Student: A lysine on one helix stands out at this site on a bacterial SUI1 domain-containing protein. The binder is an antibody Fv.

The target sequence: MSKGDIIYSSDGSGKNIAKKKKKASYADIVPSETTLKLRIEKKGRGGKSVTVVFELPENPEYFKKLSKSLKSLCGTGGSFKDNQIEIQGDQREKIRPHLEKLGFIVKG

The starting design: VH: EVQLVESGGGLVQPGGSLRLSCAASGFTFSKYDMNWVRQAPGKGLEWVSWIDEFGGFTYYADSVKGRFTISRDNAKNSLSLQMNSLRDEDTAVYYCARLPARGSPSRSDVWGQGTTVTVSS VL: DIQMTQSPSSVSASVGDRVTITCRASQGINNRLAWYQQKPGKAPKFLIYAADKLHSGVPSRFSGSGSGTDFTLTISSLQPEDFATYYCLQYFRYPNTFGGGTKVEIK

Computed backbone of the complex, before any changes:
């Protein structure tokens, strides 16, 4: 599925353009054409692991939504900042298959 | 027991709209991705749409993209398909299905009985 | 989109026969292939996932094989309840796509 998260409004009015300006600076995410990378970090975490999804294309609204889904998937805390998603713990065994089912190419 | 029950099918004119519902029971609905699959009279199965367990991500067959919207309400254990701008080729039995996303599970795949949508002028 | 080509479109067979159905993907799908059985007027029934793994409760006379682009469903000794239409489904990429179906009929 290509640009599936956006339900296009066929309304050609300026209302859509105004709403789109807040979001529409960014290209749509096409998962099958997108590689996401995973790594584990322990630095600055008191020795605890953090799973980082990085090298994200720039689309903050998409990746904030993905961050929320990954936190729910893993049942743990996390954040989206500096165009990276951080999830507490070593969650690669849950996160990789989930990103793959969304259609992404996943490395790391 | 695990059940899925579709409703909302009916007769509609081209250009019209219908909303299908799928009621889930007997399992933890919020842990499963969901599909809509349809079958035109005398034809094979066609995958229509998919929604992840959280409702955050959706995909559609090209034939319905822009016209159909899949959604779910995990608090009510319900899945929906809003169908707009209906065409003759949308005439089919529509099934909702629980298809697990990861590891193609040993846990059972579950289908509803189907609800019939007829689009005719 | 990944096209799934199923063959044959139909087969006439007798109880006890060995029946082989094939499914070919237009590009590699690893092992992300499922098989379904459908009887007239009924919802499809899940048989096989990951190309070769039987779903719980499916009789052992059903088996699946293949990877990449070429896949096979085999019924080793056809039973009366096996007369049905069989579909493959790739779930490697979206949109997911079914094969065109193979109708297994009584000879």

How does the antibody meet that lysine?

Tutor: That is Lys101. Target residues go unprefixed, while H: and L: mark the binder's heavy and light chains, each numbered sequentially. Lys101 forms salt bridges with H:Asp33 and H:Glu53, and its backbone hydrogen-bonds to L:Tyr94. Nearby, aromatic side chains of CDR-H2 lie against the target's helices. Structures and outcomes alike are computed, not measured, reflecting how a model judges each variant's interface. Each step starts from the incumbent, the best design so far.

Student: Take H:Glu53 to Ala with H:Ala101 to Tyr. Is the prediction better, worse or a tie?

Tutor: Far worse. Alanine cannot keep the salt bridge to Lys101, and tyrosine adds bulk at a CDR-H3 position that had no steady contact. The lost charge is a plausible cause, but the variant has no reliable pose and the swaps cannot be judged separately.

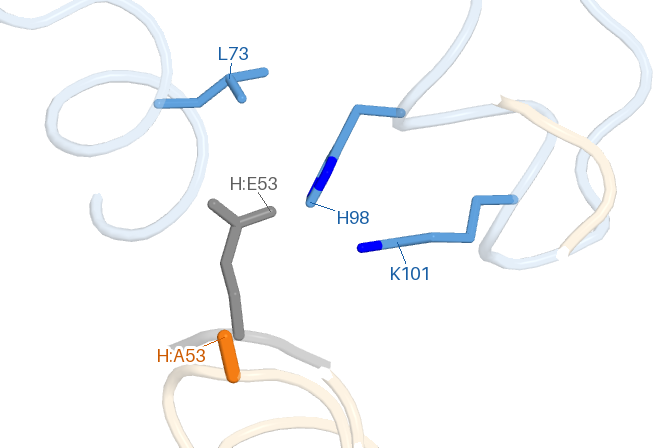
H:Glu53 to Ala, with the old side chain gray, the new one orange, and target residues Leu73, His98 and Lys101 blue. In every panel, a dashed line is a polar contact in that particular model; the text follows the consensus of the predictions, so the two can differ.

Student: Does H:Asp33 to Asn represent an improvement in predicted binding?

Tutor: No, a regression. This CDR-H1 aspartate rests against Lys101 and pairs with its charge, and with asparagine the antibody cannot be placed with confidence. The side chains are nearly the same size, which suggests that the negative charge is what matters.

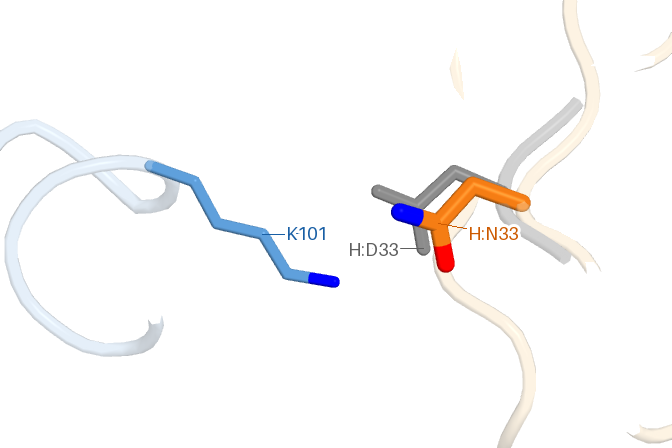
H:Asp33 to Asn beside Lys101, with the variant laid onto the earlier design's pose.

Student: Is H:Phe54 to Val expected to enhance binding?

Tutor: No, it sharply reduces predicted binding. The CDR-H2 phenylalanine lies across Ser72, Leu73 and His98. The variant yields no trustworthy pose, but valine, although hydrophobic, is probably too short to span that patch.

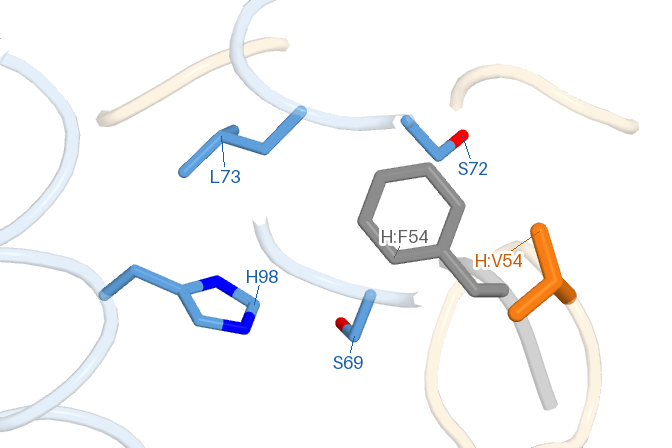
H:Phe54 to Val, shown with Ser69, Ser72, Leu73 and His98.

Student: In which direction do H:Thr58 to Asn and L:Tyr94 to Glu together push modelled binding?

Tutor: Steeply downward. H:Thr58 has no lasting contact, whereas L:Tyr94, in CDR-L3, bonds to the Lys101 backbone. Trading that ring for a carboxylate may be the costly part, though the paired swaps and an uncertain pose leave this open.

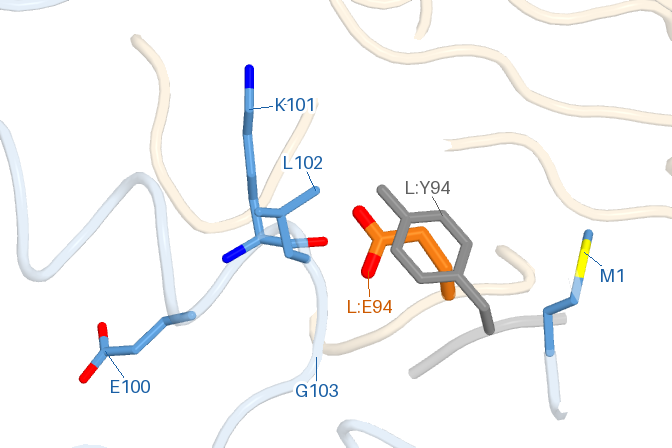
L:Tyr94 to Glu near Glu100, Lys101 and Leu102, with the variant laid onto the earlier design's pose.

Student: Might L:Tyr94 to Trp make this a weaker binder in the model?

Tutor: Not weaker; predicted to be much stronger, in fact, and it becomes the incumbent. Tryptophan hydrogen-bonds to the Lys101 backbone as tyrosine does, and the pose shifts. Its larger ring, with an NH as donor, may seat the antibody more favorably, but the bond alone does not explain so large a gain.

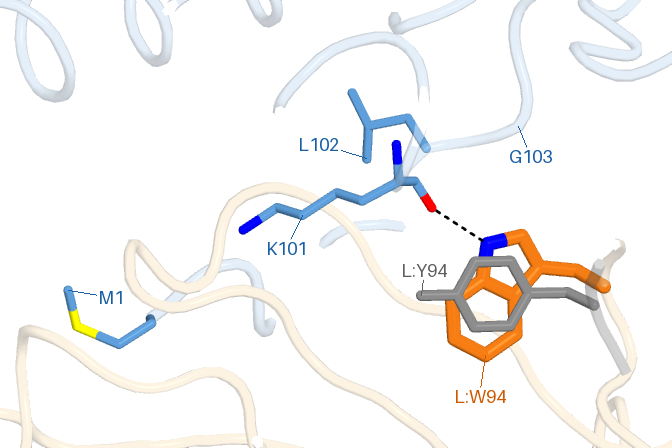
L:Tyr94 to Trp, shown with Met1, Lys101, Leu102 and Gly103.

Student: How would you tag the prediction for H:Gly56 to Ala: better, worse or tie?

Tutor: Better, and the swap is carried forward. This CDR-H2 residue keeps its backbone hydrogen bond to Lys65 and now also nestles against that lysine. A lysine has a long hydrocarbon stem, which probably offers the added methyl group a small nonpolar surface.

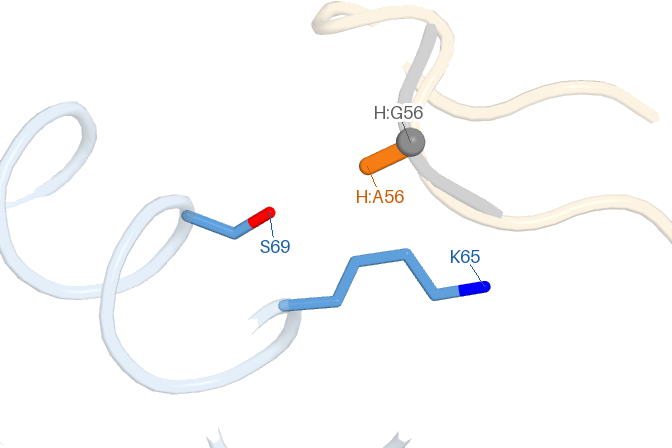
H:Gly56 to Ala beside Lys65 and Ser69.

Student: Is H:Ser104 to Glu with H:Arg107 to Lys a computed improvement?

Tutor: Yes, an improvement, and both CDR-H3 swaps join the incumbent. Where serine had no stable contact, glutamate reaches Lys101 and forms a salt bridge. Neither H:Arg107 nor its replacement holds on to the target. The pose also shifts, and H:Arg102 loses its contact with Leu73. The new reach to Lys101 is an appealing explanation, but neither swap is made alone here.

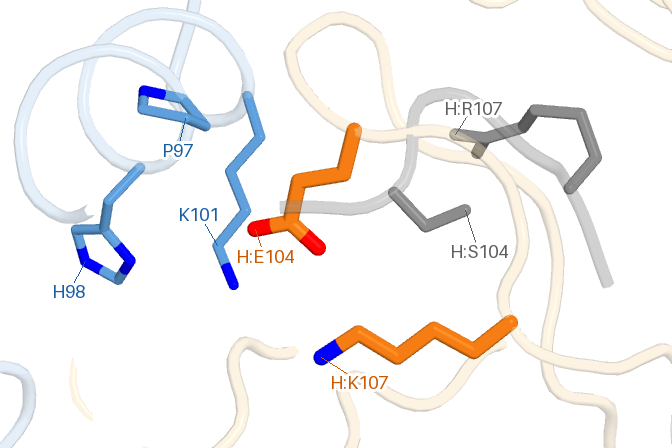
H:Ser104 to Glu and H:Arg107 to Lys, with Pro97, His98 and Lys101, and the old binder laid onto the new pose.

Student: Does H:Ala56 to Ser with H:Arg102 to Asn enhance binding?

Tutor: No, predicted binding is essentially unaltered, so the incumbent stays. Serine keeps the Lys65 contacts and adds a hydrogen bond to Ser69. Asparagine touches Glu100 as arginine does, bonds to its backbone, and makes a backbone-to-backbone bond with Lys101. New hydrogen bonds may merely repay the cost of taking polar groups out of water, or the swaps may offset each other.

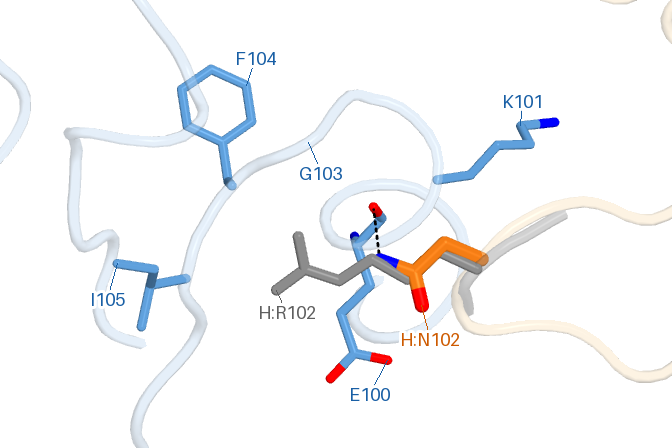
H:Arg102 to Asn, shown with Glu100, Lys101, Gly103, Phe104 and Ile105.

Student: Which way does H:Phe57 to His push binding?

Tutor: Downward, in the prediction. This CDR-H2 phenylalanine sits among Tyr62, Lys65, Leu66 and Leu102. Histidine loses Lys65 while retaining the rest. Its smaller, more polar ring seems a poorer match for this largely hydrophobic surface.

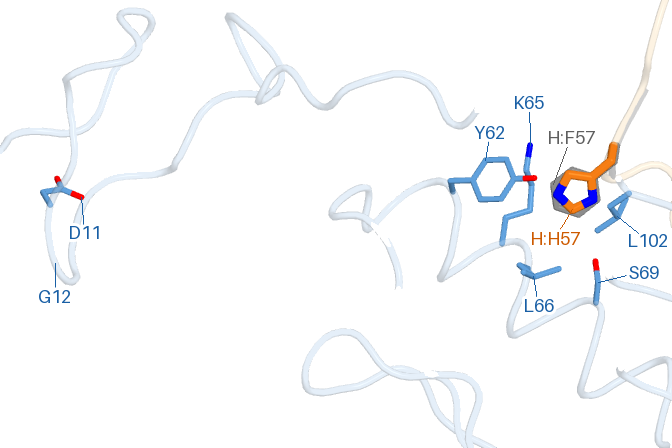
H:Phe57 to His among Tyr62, Lys65, Leu66 and Leu102.

Student: I wonder whether H:Glu104 to Asp with L:Trp94 to His makes a weaker binder.

Tutor: Yes, a far weaker one, as modelled. The salt bridge from H:Glu104 and the backbone bond from L:Trp94 both disappear, perhaps because the shorter replacements cannot reach Lys101. Packing is also lost between H:Trp50 and Lys101, H:Ala56 and Lys65, and H:Tyr59 and Leu102. Each swap's share of the damage is unknown.

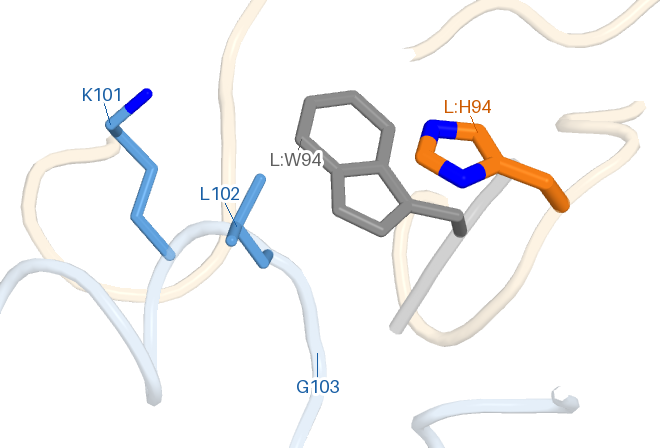
L:Trp94 to His beside Lys101, Leu102 and Gly103.

Student: Better, worse or tie for H:Gly103 to Phe with L:Trp94 to Asp?

Tutor: Predicted to be far worse. The CDR-H3 glycine only grazes Pro97, Glu100 and Lys101, while the tryptophan bonds to the Lys101 backbone. No dependable pose emerges for the variant. Phenylalanine could crowd the loop, and aspartate lacks both the ring and the donor of tryptophan, so either could be responsible.

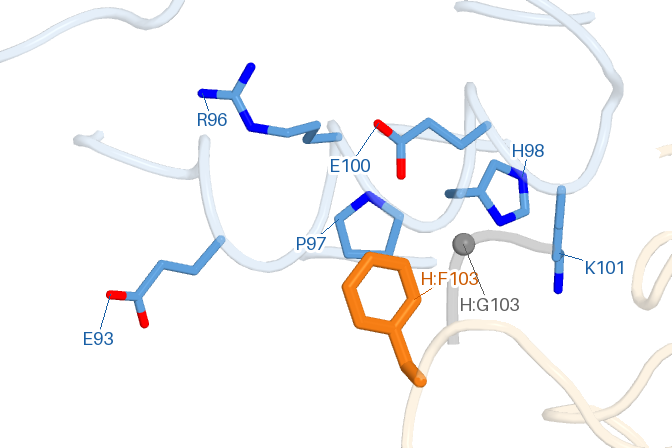
H:Gly103 to Phe near Pro97, Glu100 and Lys101, with the variant laid onto the earlier design's pose.

Student: Does L:Arg93 to Ser represent an improvement?

Tutor: No; computed binding is neither better nor worse, and arginine stays. Serine gives up this CDR-L3 position's contact with Ser32, in a target loop, and H:Tyr59 stops leaning on Leu102. Both contacts appear dispensable here.

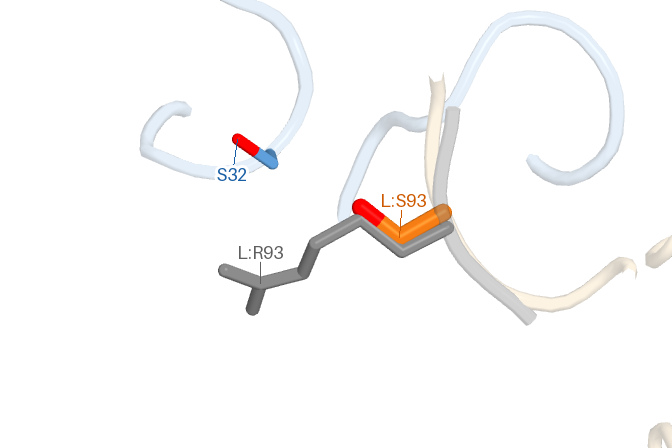
L:Arg93 to Ser beside the target's Ser32.

Student: Does H:Gly103 to Ser enhance predicted binding?

Tutor: No, it is about the same, and glycine is retained. In place of glycine's glancing touch, serine settles against Pro97 and hydrogen-bonds to its backbone. There seems to be room for a small side chain, though its contacts may only balance the loss of glycine's flexibility.

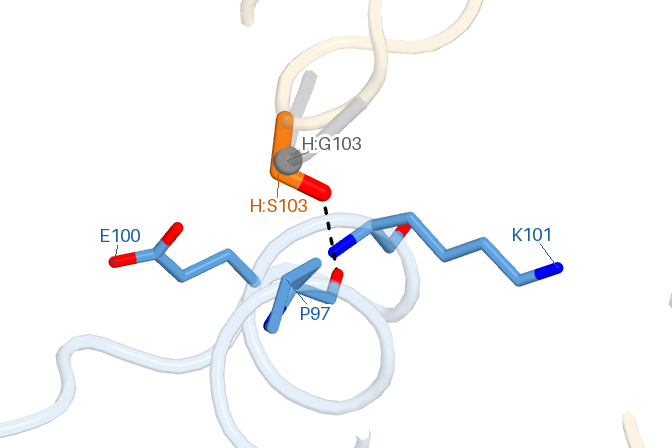
H:Gly103 to Ser, shown with Pro97, Glu100 and Lys101.

Student: In which direction does H:Phe54 to His move the prediction?

Tutor: Downward. In the incumbent, phenylalanine covers Ser69, Ser72, Leu73 and His98. Histidine touches only Ser72, to which it hydrogen-bonds. Taken with the valine result, this suggests that the patch needs a side chain both broad and nonpolar, and that a local polar bond is a poor substitute.

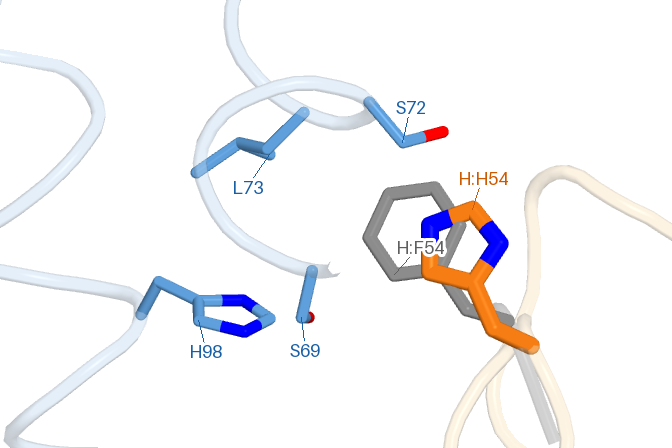
H:Phe54 to His, shown with Ser69, Ser72, Leu73 and His98.

Student: Would H:Gly103 to Ile make the binder weaker?

Tutor: Yes, it is expected to be weaker. Isoleucine presses against Pro97, which glycine only brushes, so the contacts alone do not explain the drop. Since serine is tolerated, the likelier trouble is a bulky, branched side chain straining the loop.

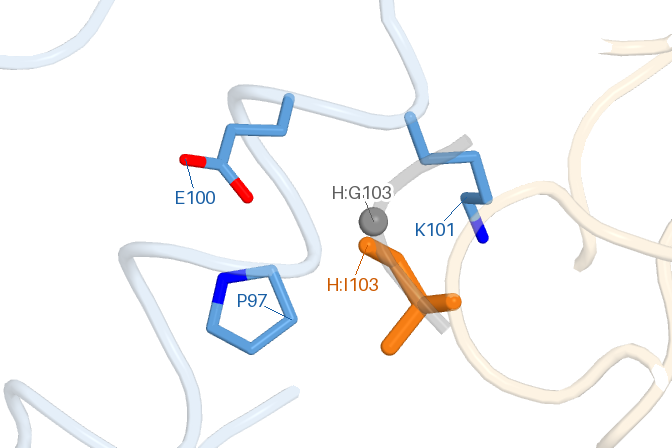
H:Gly103 to Ile, shown with Pro97, Glu100 and Lys101.

Student: Tag H:Glu104 to Ile as better, worse or tie.

Tutor: A predicted tie, so glutamate stays. The salt bridge goes, but isoleucine lies against Pro97 and Lys101, and H:Arg102 gains a backbone-to-backbone hydrogen bond with Lys101. These contacts plausibly compensate. Charge therefore looks optional at this position, in contrast to H:Asp33.

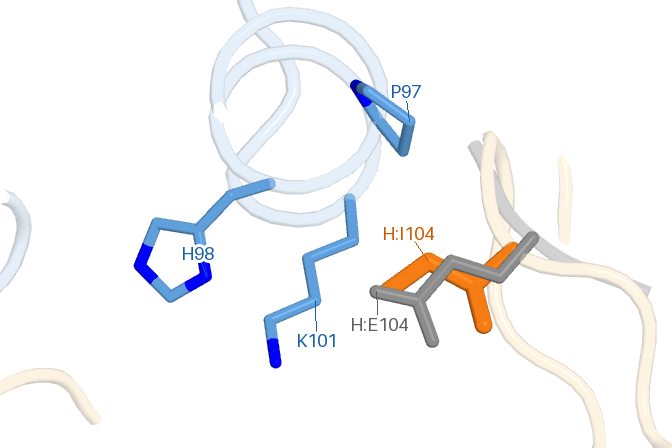
H:Glu104 to Ile beside Pro97, His98 and Lys101.

Student: Is H:Gly55 to Asn with H:Phe57 to Met an improvement?

Tutor: No, a large regression in modelled binding. Methionine meets the same residues as phenylalanine, and asparagine, like H:Gly55, finds no steady partner, but the pose moves. H:Asp52 and H:Ala56 gain contacts with Ser69, as does H:Tyr59 with Pro31. Meanwhile Lys101 loses its packing with H:Asp33 and its salt bridge to H:Glu53, and the H:Ala56 backbone lets go of Lys65. Those losses seem to outweigh the gains, whichever swap causes the movement.

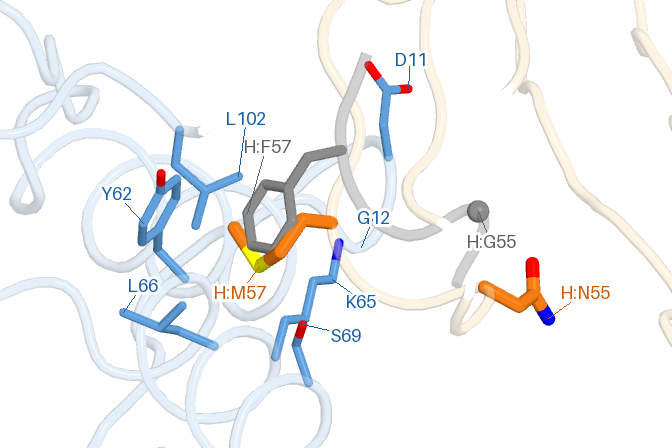
H:Phe57 to Met and H:Gly55 to Asn, shown with Tyr62, Lys65, Leu66, Ser69 and Leu102.

Student: Which design ranks highest overall?

Tutor: The one carrying L:Tyr94 to Trp, H:Gly56 to Ala, H:Ser104 to Glu and H:Arg107 to Lys. It is predicted to bind far better than the start, and its interface is modelled with confidence.

Its sequence: VH: EVQLVESGGGLVQPGGSLRLSCAASGFTFSKYDMNWVRQAPGKGLEWVSWIDEFGAFTYYADSVKGRFTISRDNAKNSLSLQMNSLRDEDTAVYYCARLPARGEPSKSDVWGQGTTVTVSS VL: DIQMTQSPSSVSASVGDRVTITCRASQGINNRLAWYQQKPGKAPKFLIYAADKLHSGVPSRFSGSGSGTDFTLTISSLQPEDFATYYCLQYFRWPNTFGGGTKVEIK

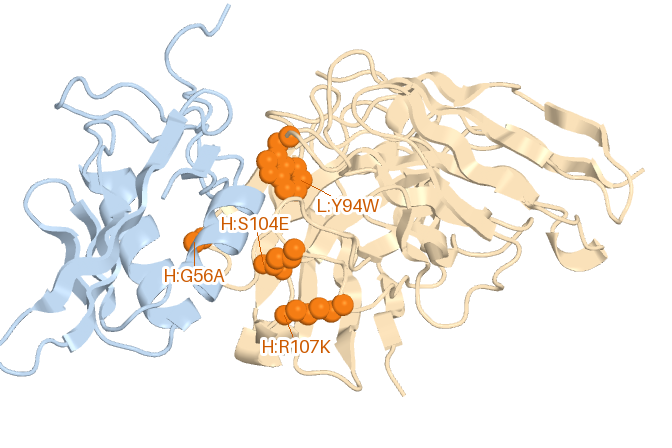
The whole final complex, with the target pale blue, the binder pale orange, and side chains that differ from the start as orange spheres.

Student: What does this target want from a binder?

Tutor: The predictions favor surrounding Lys101. Its charge is met by carboxylates at H:Asp33 and, on less direct evidence, H:Glu53. Its backbone is met by a large aromatic donor at L:Trp94, where tryptophan beats tyrosine. H:Glu104 reaches it too, although isoleucine does about as well there.

Along the neighboring helical surface, they favor broad nonpolar rings at H:Phe54 and H:Phe57, and a small side chain at H:Ala56 against Lys65. H:Trp50 and H:Tyr59 complete the contact around Leu102, though no swap tests them.

They argue against neutralizing H:Asp33, making either phenylalanine smaller or more polar, and putting bulk in place of H:Gly103. Variants with an acid or histidine where L:Trp94 sits also fare badly, though always alongside another swap. Extra hydrogen bonds at the edges bring no clear predicted gain, so the priority is to keep Lys101 enclosed and the aromatic rings seated.